User: The target is a DUF1937 family protein from Gammaproteobacteria, possibly a single domain of it.

Target sequence: MSAKQKIPVVYVAGPYRAATRELIAENIAVARSVAVATARLGWFPLCPHTNTAHFDDDLPGQDEFFLDGTLALMERCDAVVLINGWRYSAGTLGEIHRARELGMPIFACLEDLPSADRFAGRAVQSCAKCQGDGHYWLAGASAHPSNRFICVSCKGTGKHLGMTVVNAHDLVTRNAS

Starting minibinder: MKEFDLKFLEDEENKKFLKDAVEILRELGDDIDEEEYIEKLKKDEGAYKLFKEFINYMKMMERRR

Folding the sequences together gives this model.
């Protein structure tokens, strides 16, 4: 019999800034939709798009404050889930970089995100392939960053869930049965 | 069609951020290498502006540390 586990929190990362207010509103709506979907999976979402929607209109010149605040919030989450379009968002790329530095699980799309129960029911384990490093060093070379190779098994995170949940196929197949 | 000027990549810090961006894209599923990404920066205004914004963001983030 297990002790009740604390609800996992997921940071919803994706584009916010855009050329027009209409496109910004669309980005917020997409992020909200993804956040709701994570909540249906049992996660508690932290979605900066809805948390500070349009704050930049009222607090101009505060980019560093928003950067510091959102990173502080992200660092307290259990995982990151990416919204489609993350490739086109400088802020999201920066968040991914920081999450990688911290070894946070990053789910490239909503389809890869496990239910909260499956996530919480598995211990996050150090990747056995790279012994938790997330990378390999070129044999016989110095530990210079240019000799570093990303571990393909954990995709640089150094960590795995205790189940095979990184593959959306497992989630879809299980639901269909 | 004009190519965008990439002289700012002569700066070693900016070159590091280029490698960071490519690593992120590759790790998360894109089949792209540094040379292909540089060619995209030369030709695609959206990619060029995005990367310039990314290095500004990274510099702000590194001031935290």

How does this design sit?

Model: All structures and binding outcomes here are computed, not measured. The binder uses its first and third helices. From the first, I24, L25 and L28 cover a patch around the target's W86 and I96, while nearby acids pair with the target's R87 and R100. From the third, L50, F54 and Y57 lie along the target's Y88 to L93 stretch and L67, and the closing arginines meet the target's E64, D68 and E101. This design is the first incumbent, the best so far, against which a variant is judged.

User: The binder's loop residue D30 forms a salt bridge with the target's R87. What's the binding verdict on D30E?

Model: Unfavorable: weaker predicted binding. Glutamate keeps the bridge, while the binder's L25 loses touch with R87 and its L50 gains the target's L93. These shifts don't clearly explain the decline.

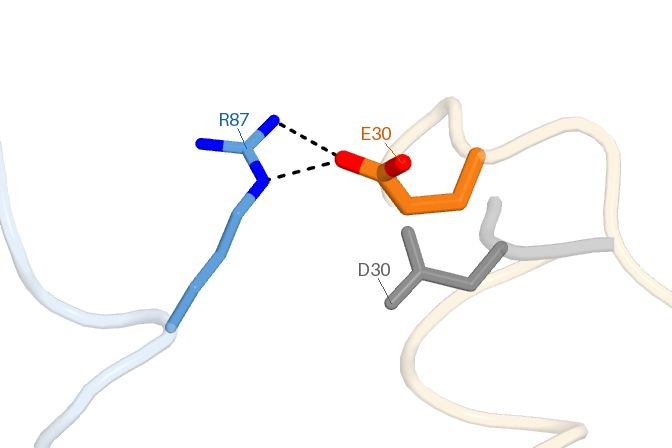
D30E beside the target's R87, with the old side chain gray, the new one orange and target residues blue. Here and below, any dashes link polar atoms that lie close in one sampled model; the text follows the consensus of the predictions, so the two can differ.

User: Does D30F, at that same salt bridge, weaken the interaction?

Model: Yes, the predicted loss is large, and the binder has no dependable placement. Phenylalanine cannot pair with arginine's charge and adds bulk. Together, these replacements suggest a preference for a short acid.

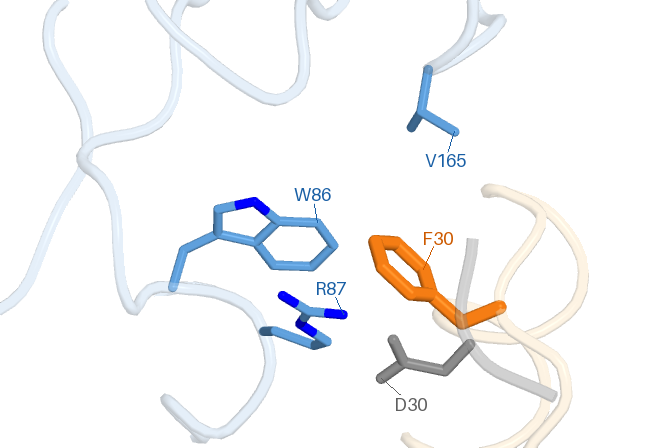
D30F with the target's W86, R87 and V165.

User: F54, in the binder's third helix, rests against the target's L93. Would F54D bind weaker than the incumbent, or stronger?

Model: Much weaker, most likely, and the modelled arrangement becomes uncertain. Burying an acid against leucine probably costs water contacts with nothing gained in return.

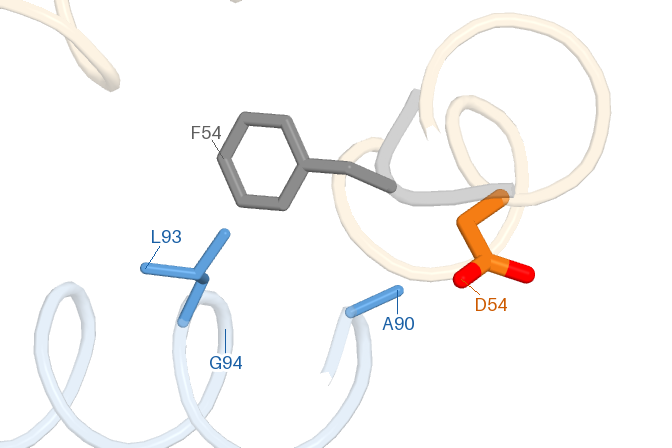
F54D laid onto the earlier design's pose, with the target's A90, L93 and G94.

User: The binder's L25 touches the target's W86 and R87, its L50 touches Y88 through A90, its Y57 touches L67 and G91, and its M58 touches H97. What's the verdict on L25M/L50M/Y57D/M58Y?

Model: Strongly unfavorable in the prediction, with no trustworthy docking. Much of the nonpolar face changes at once, so no single replacement can be blamed.

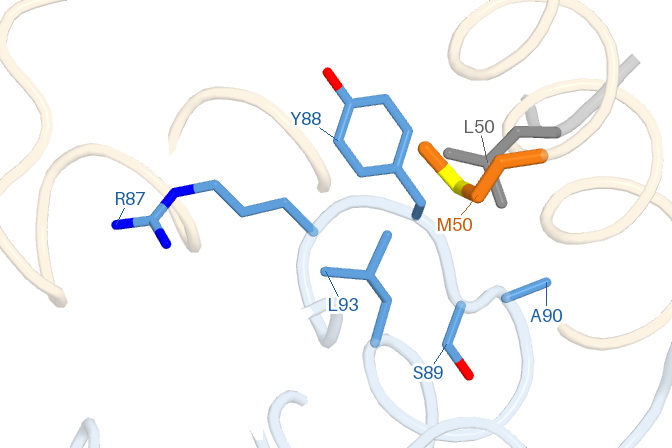
L50M with the target's R87, Y88, S89, A90 and L93.

User: L28, in the binder's first helix, contacts the target's W86 and I96. Does L28M weaken the interaction?

Model: Yes, in the model it does. Methionine keeps W86 and trades I96 for the target's I106. Its slender, flexible chain may fill this hydrophobic space less snugly.

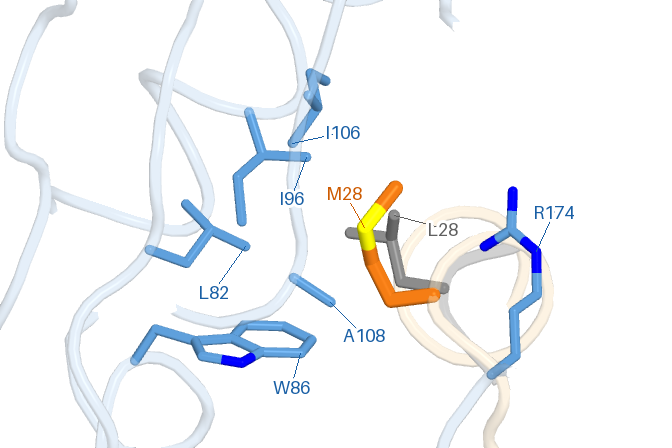
L28M among the target's W86, I96 and I106.

User: Next door, the binder's E27 pairs with the target's R100. Would E27D bind weaker or stronger?

Model: Stronger, the prediction says. The salt bridge survives, although the binder's L25 and D30 pack less against the target's R87. A shorter acid may give up less freedom on pairing, but the contacts show no obvious gain. E27D becomes the incumbent.

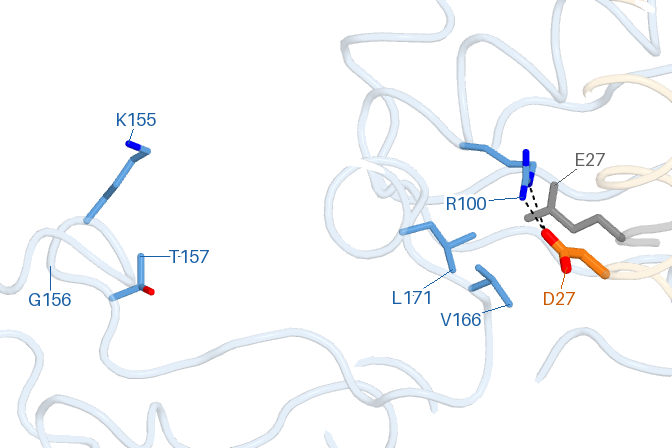
E27D with the target's R100 and K155.

User: In this incumbent, E53 of the third helix leans on the target's A90. What's the verdict on E53D?

Model: Indifferent: no real predicted change. Aspartate only grazes A90, suggesting that this contact contributes little. The incumbent keeps E53.

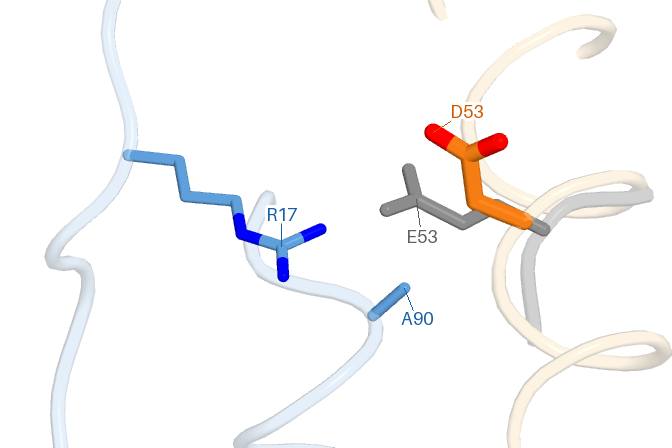
E53D near the target's R17 and A90.

User: A21, in the binder's first helix, has no lasting contact with the target. Does A21L weaken the interaction?

Model: No, the modelled interaction tightens. Leucine reaches the target's L93, and the binder's I24 gains contact with the target's R100. The larger side chain probably fills a hydrophobic gap that alanine leaves open. A21L joins E27D in the incumbent.

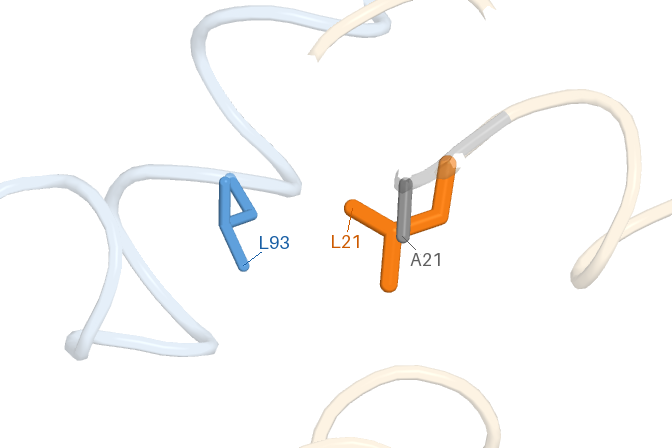
A21L beside the target's L93.

User: The binder's L50 now lies against the target's Y88, S89, A90 and L93. Would L50F bind weaker or stronger?

Model: Far weaker, by the prediction. Phenylalanine touches the same residues, so the contacts alone don't explain it. A rigid ring may fit this loop and helix junction poorly.

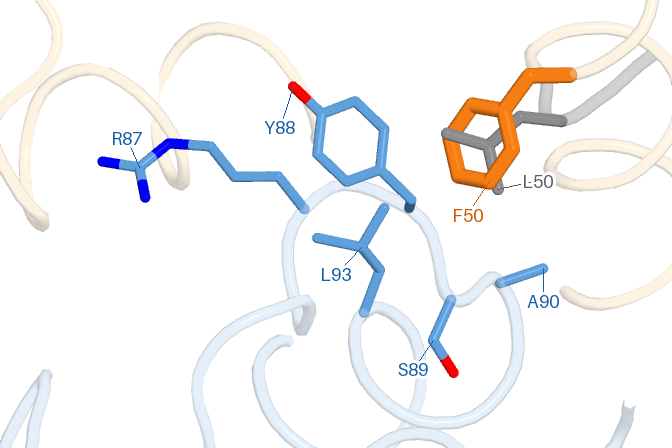
L50F against the target's Y88, S89, A90 and L93.

User: The binder's D27 pairs with the target's R100, its E53 touches A90, its M61 touches L71, and its R64 bridges to the target's E64 and D68. What's the verdict on D27E/E53V/M61S/R64P?

Model: Unfavorable: weaker computed binding. Glutamate and valine keep their partners, but serine scarcely reaches L71, and proline forfeits the bridges and may fray the helix. These losses, or undoing E27D, could each contribute.

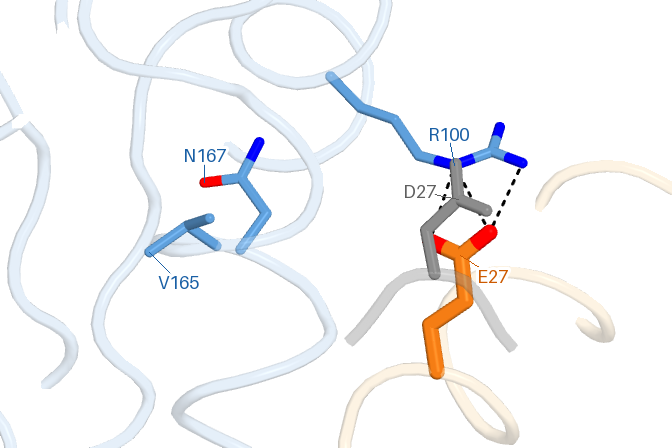
D27E with the target's R100, V165 and N167.

User: The binder's L21 meets the target's L93, its I24 meets I96, H97 and R100, and its M60 meets E64 and L67. Does L21M/I24S/M60Y/R64Y, which also replaces that bridging arginine, weaken the interaction?

Model: Yes, severely, according to the model. Methionine retains L93, serine hydrogen-bonds to R100, and the binder's Y60 hydrogen-bonds to the target's D68 and E64 backbone. Yet position 24's hydrophobic packing and position 64's salt bridges disappear. The new hydrogen bonds apparently cannot compensate, though no replacement is isolated.

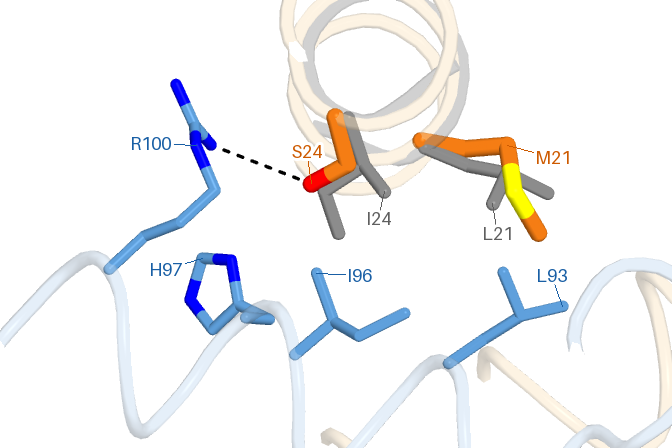
I24S and L21M with the target's L93, I96, H97 and R100.

User: The binder's L28 still contacts the target's W86 and I96, while its M1, E36 and R65 make no persistent contact. Would M1P/L28Y/E36D/R65K bind weaker or stronger?

Model: Stronger, most likely, in the model. Tyrosine spans the target's W86, I106 and A108, and its backbone hydrogen-bonds to R87. Lysine pairs with the target's E101, though near the like-charged R98, and the binder's E62 also approaches E101. The binder's P1 and D36 stay off the interface. Broader aromatic packing is a plausible cause, but credit belongs to the set, which all enters the incumbent.

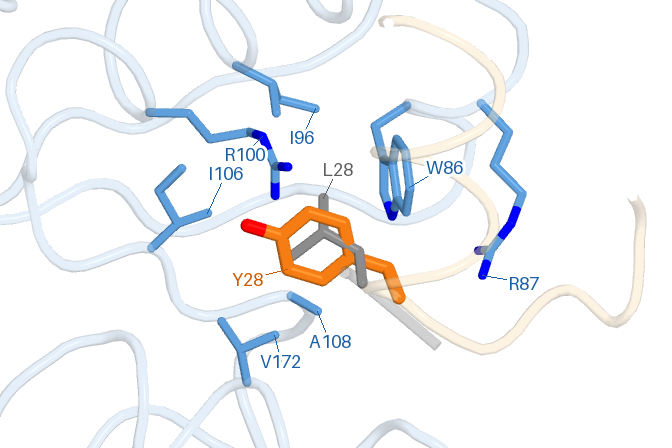
L28Y with the target's W86, R87, I106 and A108.

User: Y57, in the binder's third helix, covers the target's L67 and G91. What's the verdict on Y57R?

Model: Indifferent: predicted binding is about the same. Arginine only brushes L67, A90 and G91, so close ring packing seems dispensable here. The incumbent keeps Y57.

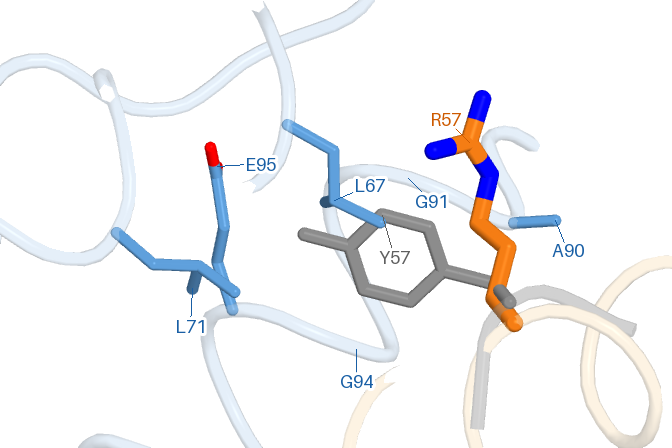
Y57R near the target's L67, A90 and G91.

User: The binder's L25 sits against the target's W86 and R87. Does L25E weaken the interaction?

Model: Yes, it is predicted to. Glutamate gains a salt bridge with R87 but leaves W86. The binder's Y28 also shifts, losing its backbone bond to R87 and reaching the target's L82, I96 and R100. Covering the tryptophan seems worth more than the added charge pair.

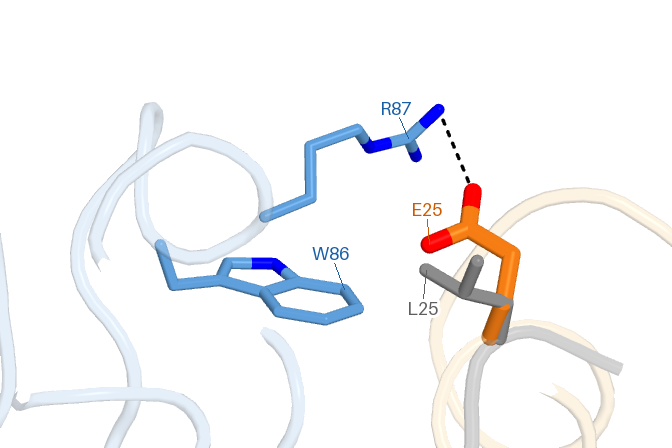
L25E beside the target's W86 and R87.

User: Would L25A, at the same contact with W86 and R87, bind weaker or stronger?

Model: Weaker is the expectation. Alanine holds on to neither residue. Both replacements abandon W86, suggesting that this position needs a nonpolar side chain with enough reach.

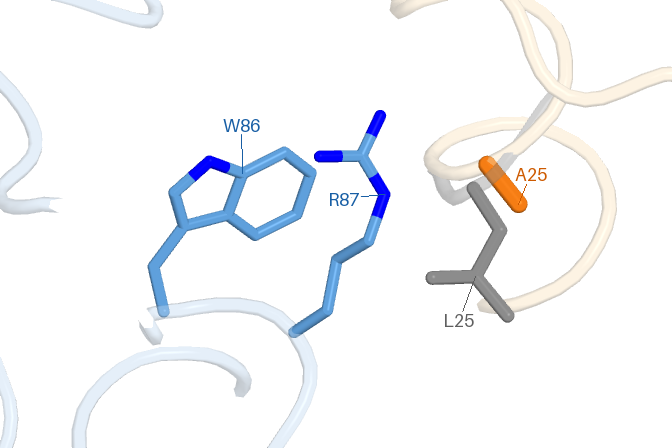
L25A beside the target's W86 and R87.

User: The binder's I24 now nestles among the target's W86, I96, H97 and R100. What's the verdict on I24W?

Model: Very unfavorable: much weaker predicted binding. Tryptophan exchanges W86 for the target's L93. The binder's D20 loses its hydrogen bond to H97, its L50 loses L93, and its Y28 shifts toward the target's L82 and R100. The ring is probably too big, displacing its neighbors.

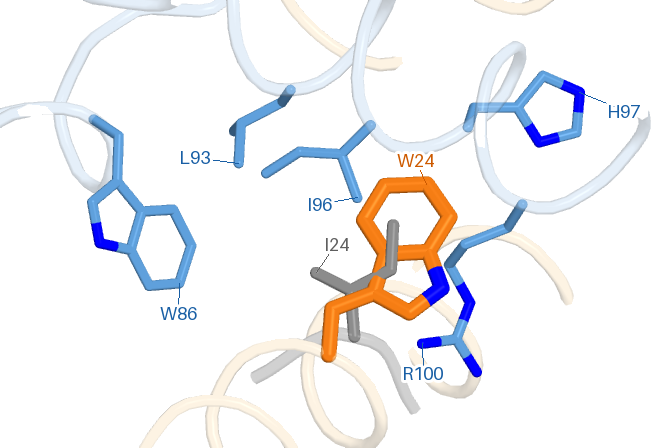
I24W among the target's W86, L93, I96, H97 and R100.

User: G29, in the loop after the binder's first helix, skims the target's R87. Does G29K weaken the interaction?

Model: Yes, the computed interaction weakens. Lysine finds no stable partner. The turn may need glycine's backbone freedom, or positive charge may be unwelcome near R87.

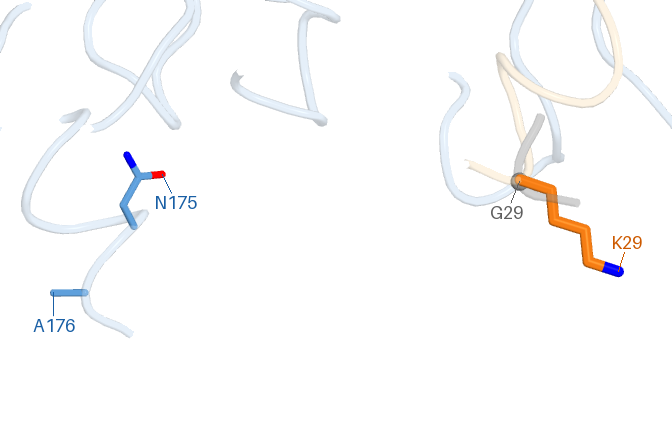
G29K with the target's N175 and A176.

User: The binder's K16 and E23 lightly touch the target's H97 and R100 respectively, its D27 pairs with R100, and its F54 contacts L93 and G94. Would K16P/E23Y/D27A/F54Y bind weaker or stronger?

Model: Weaker, the model suggests. Proline makes no lasting contact, while the binder's Y23 meets the target's R148 and I150, its A27 meets K155, and its Y54 keeps only L93. The R100 bridge and the binder's D20 bond to H97 vanish. Those losses, or proline straining the helix, could be responsible.

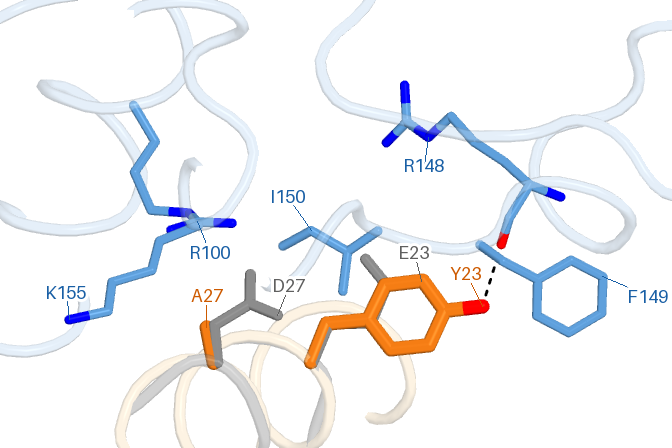
E23Y and D27A, with the old binder laid onto the new pose, near the target's R100, R148, I150 and K155.

User: Which design comes out best overall?

Model: The one carrying M1P/A21L/E27D/L28Y/E36D/R65K. It is predicted to bind far better than the start, with a confidently modelled interface.

Final sequence: PKEFDLKFLEDEENKKFLKDLVEILRDYGDDIDEEDYIEKLKKDEGAYKLFKEFINYMKMMERRK

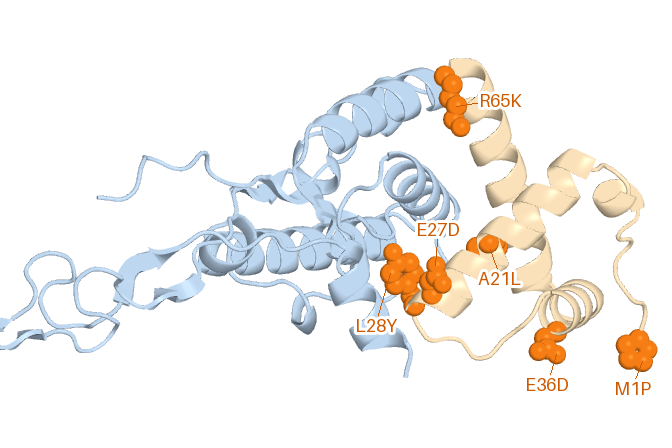
The final complex, with the target pale blue, the binder pale orange and side chains that differ from the start as orange spheres.

User: What does this target want from a binder?

Model: The predictions favor a closely fitted hydrophobic face over the target's W86, L93 and I96. On the binder, that means leucine at 21, 25 and 50, isoleucine at 24 and phenylalanine at 54. Tyrosine suits 28, though its support comes from a combined variant.

Around that face, they favor short acids at binder positions 27 and 30 for the target's R100 and R87, with glycine at 29. The binder's D20 bond to the target's H97, and its basic tail facing E64, D68 and E101, look worth keeping but are not tested separately. Binder positions 53 and 57 appear more tolerant.

The predictions argue against large rings at binder positions 24, 30 and 50, acids at 25 and 54, and shrinking 25. Added bulk seems to help where there is a gap to fill, and a new polar contact seems a poor trade for hydrophobic packing.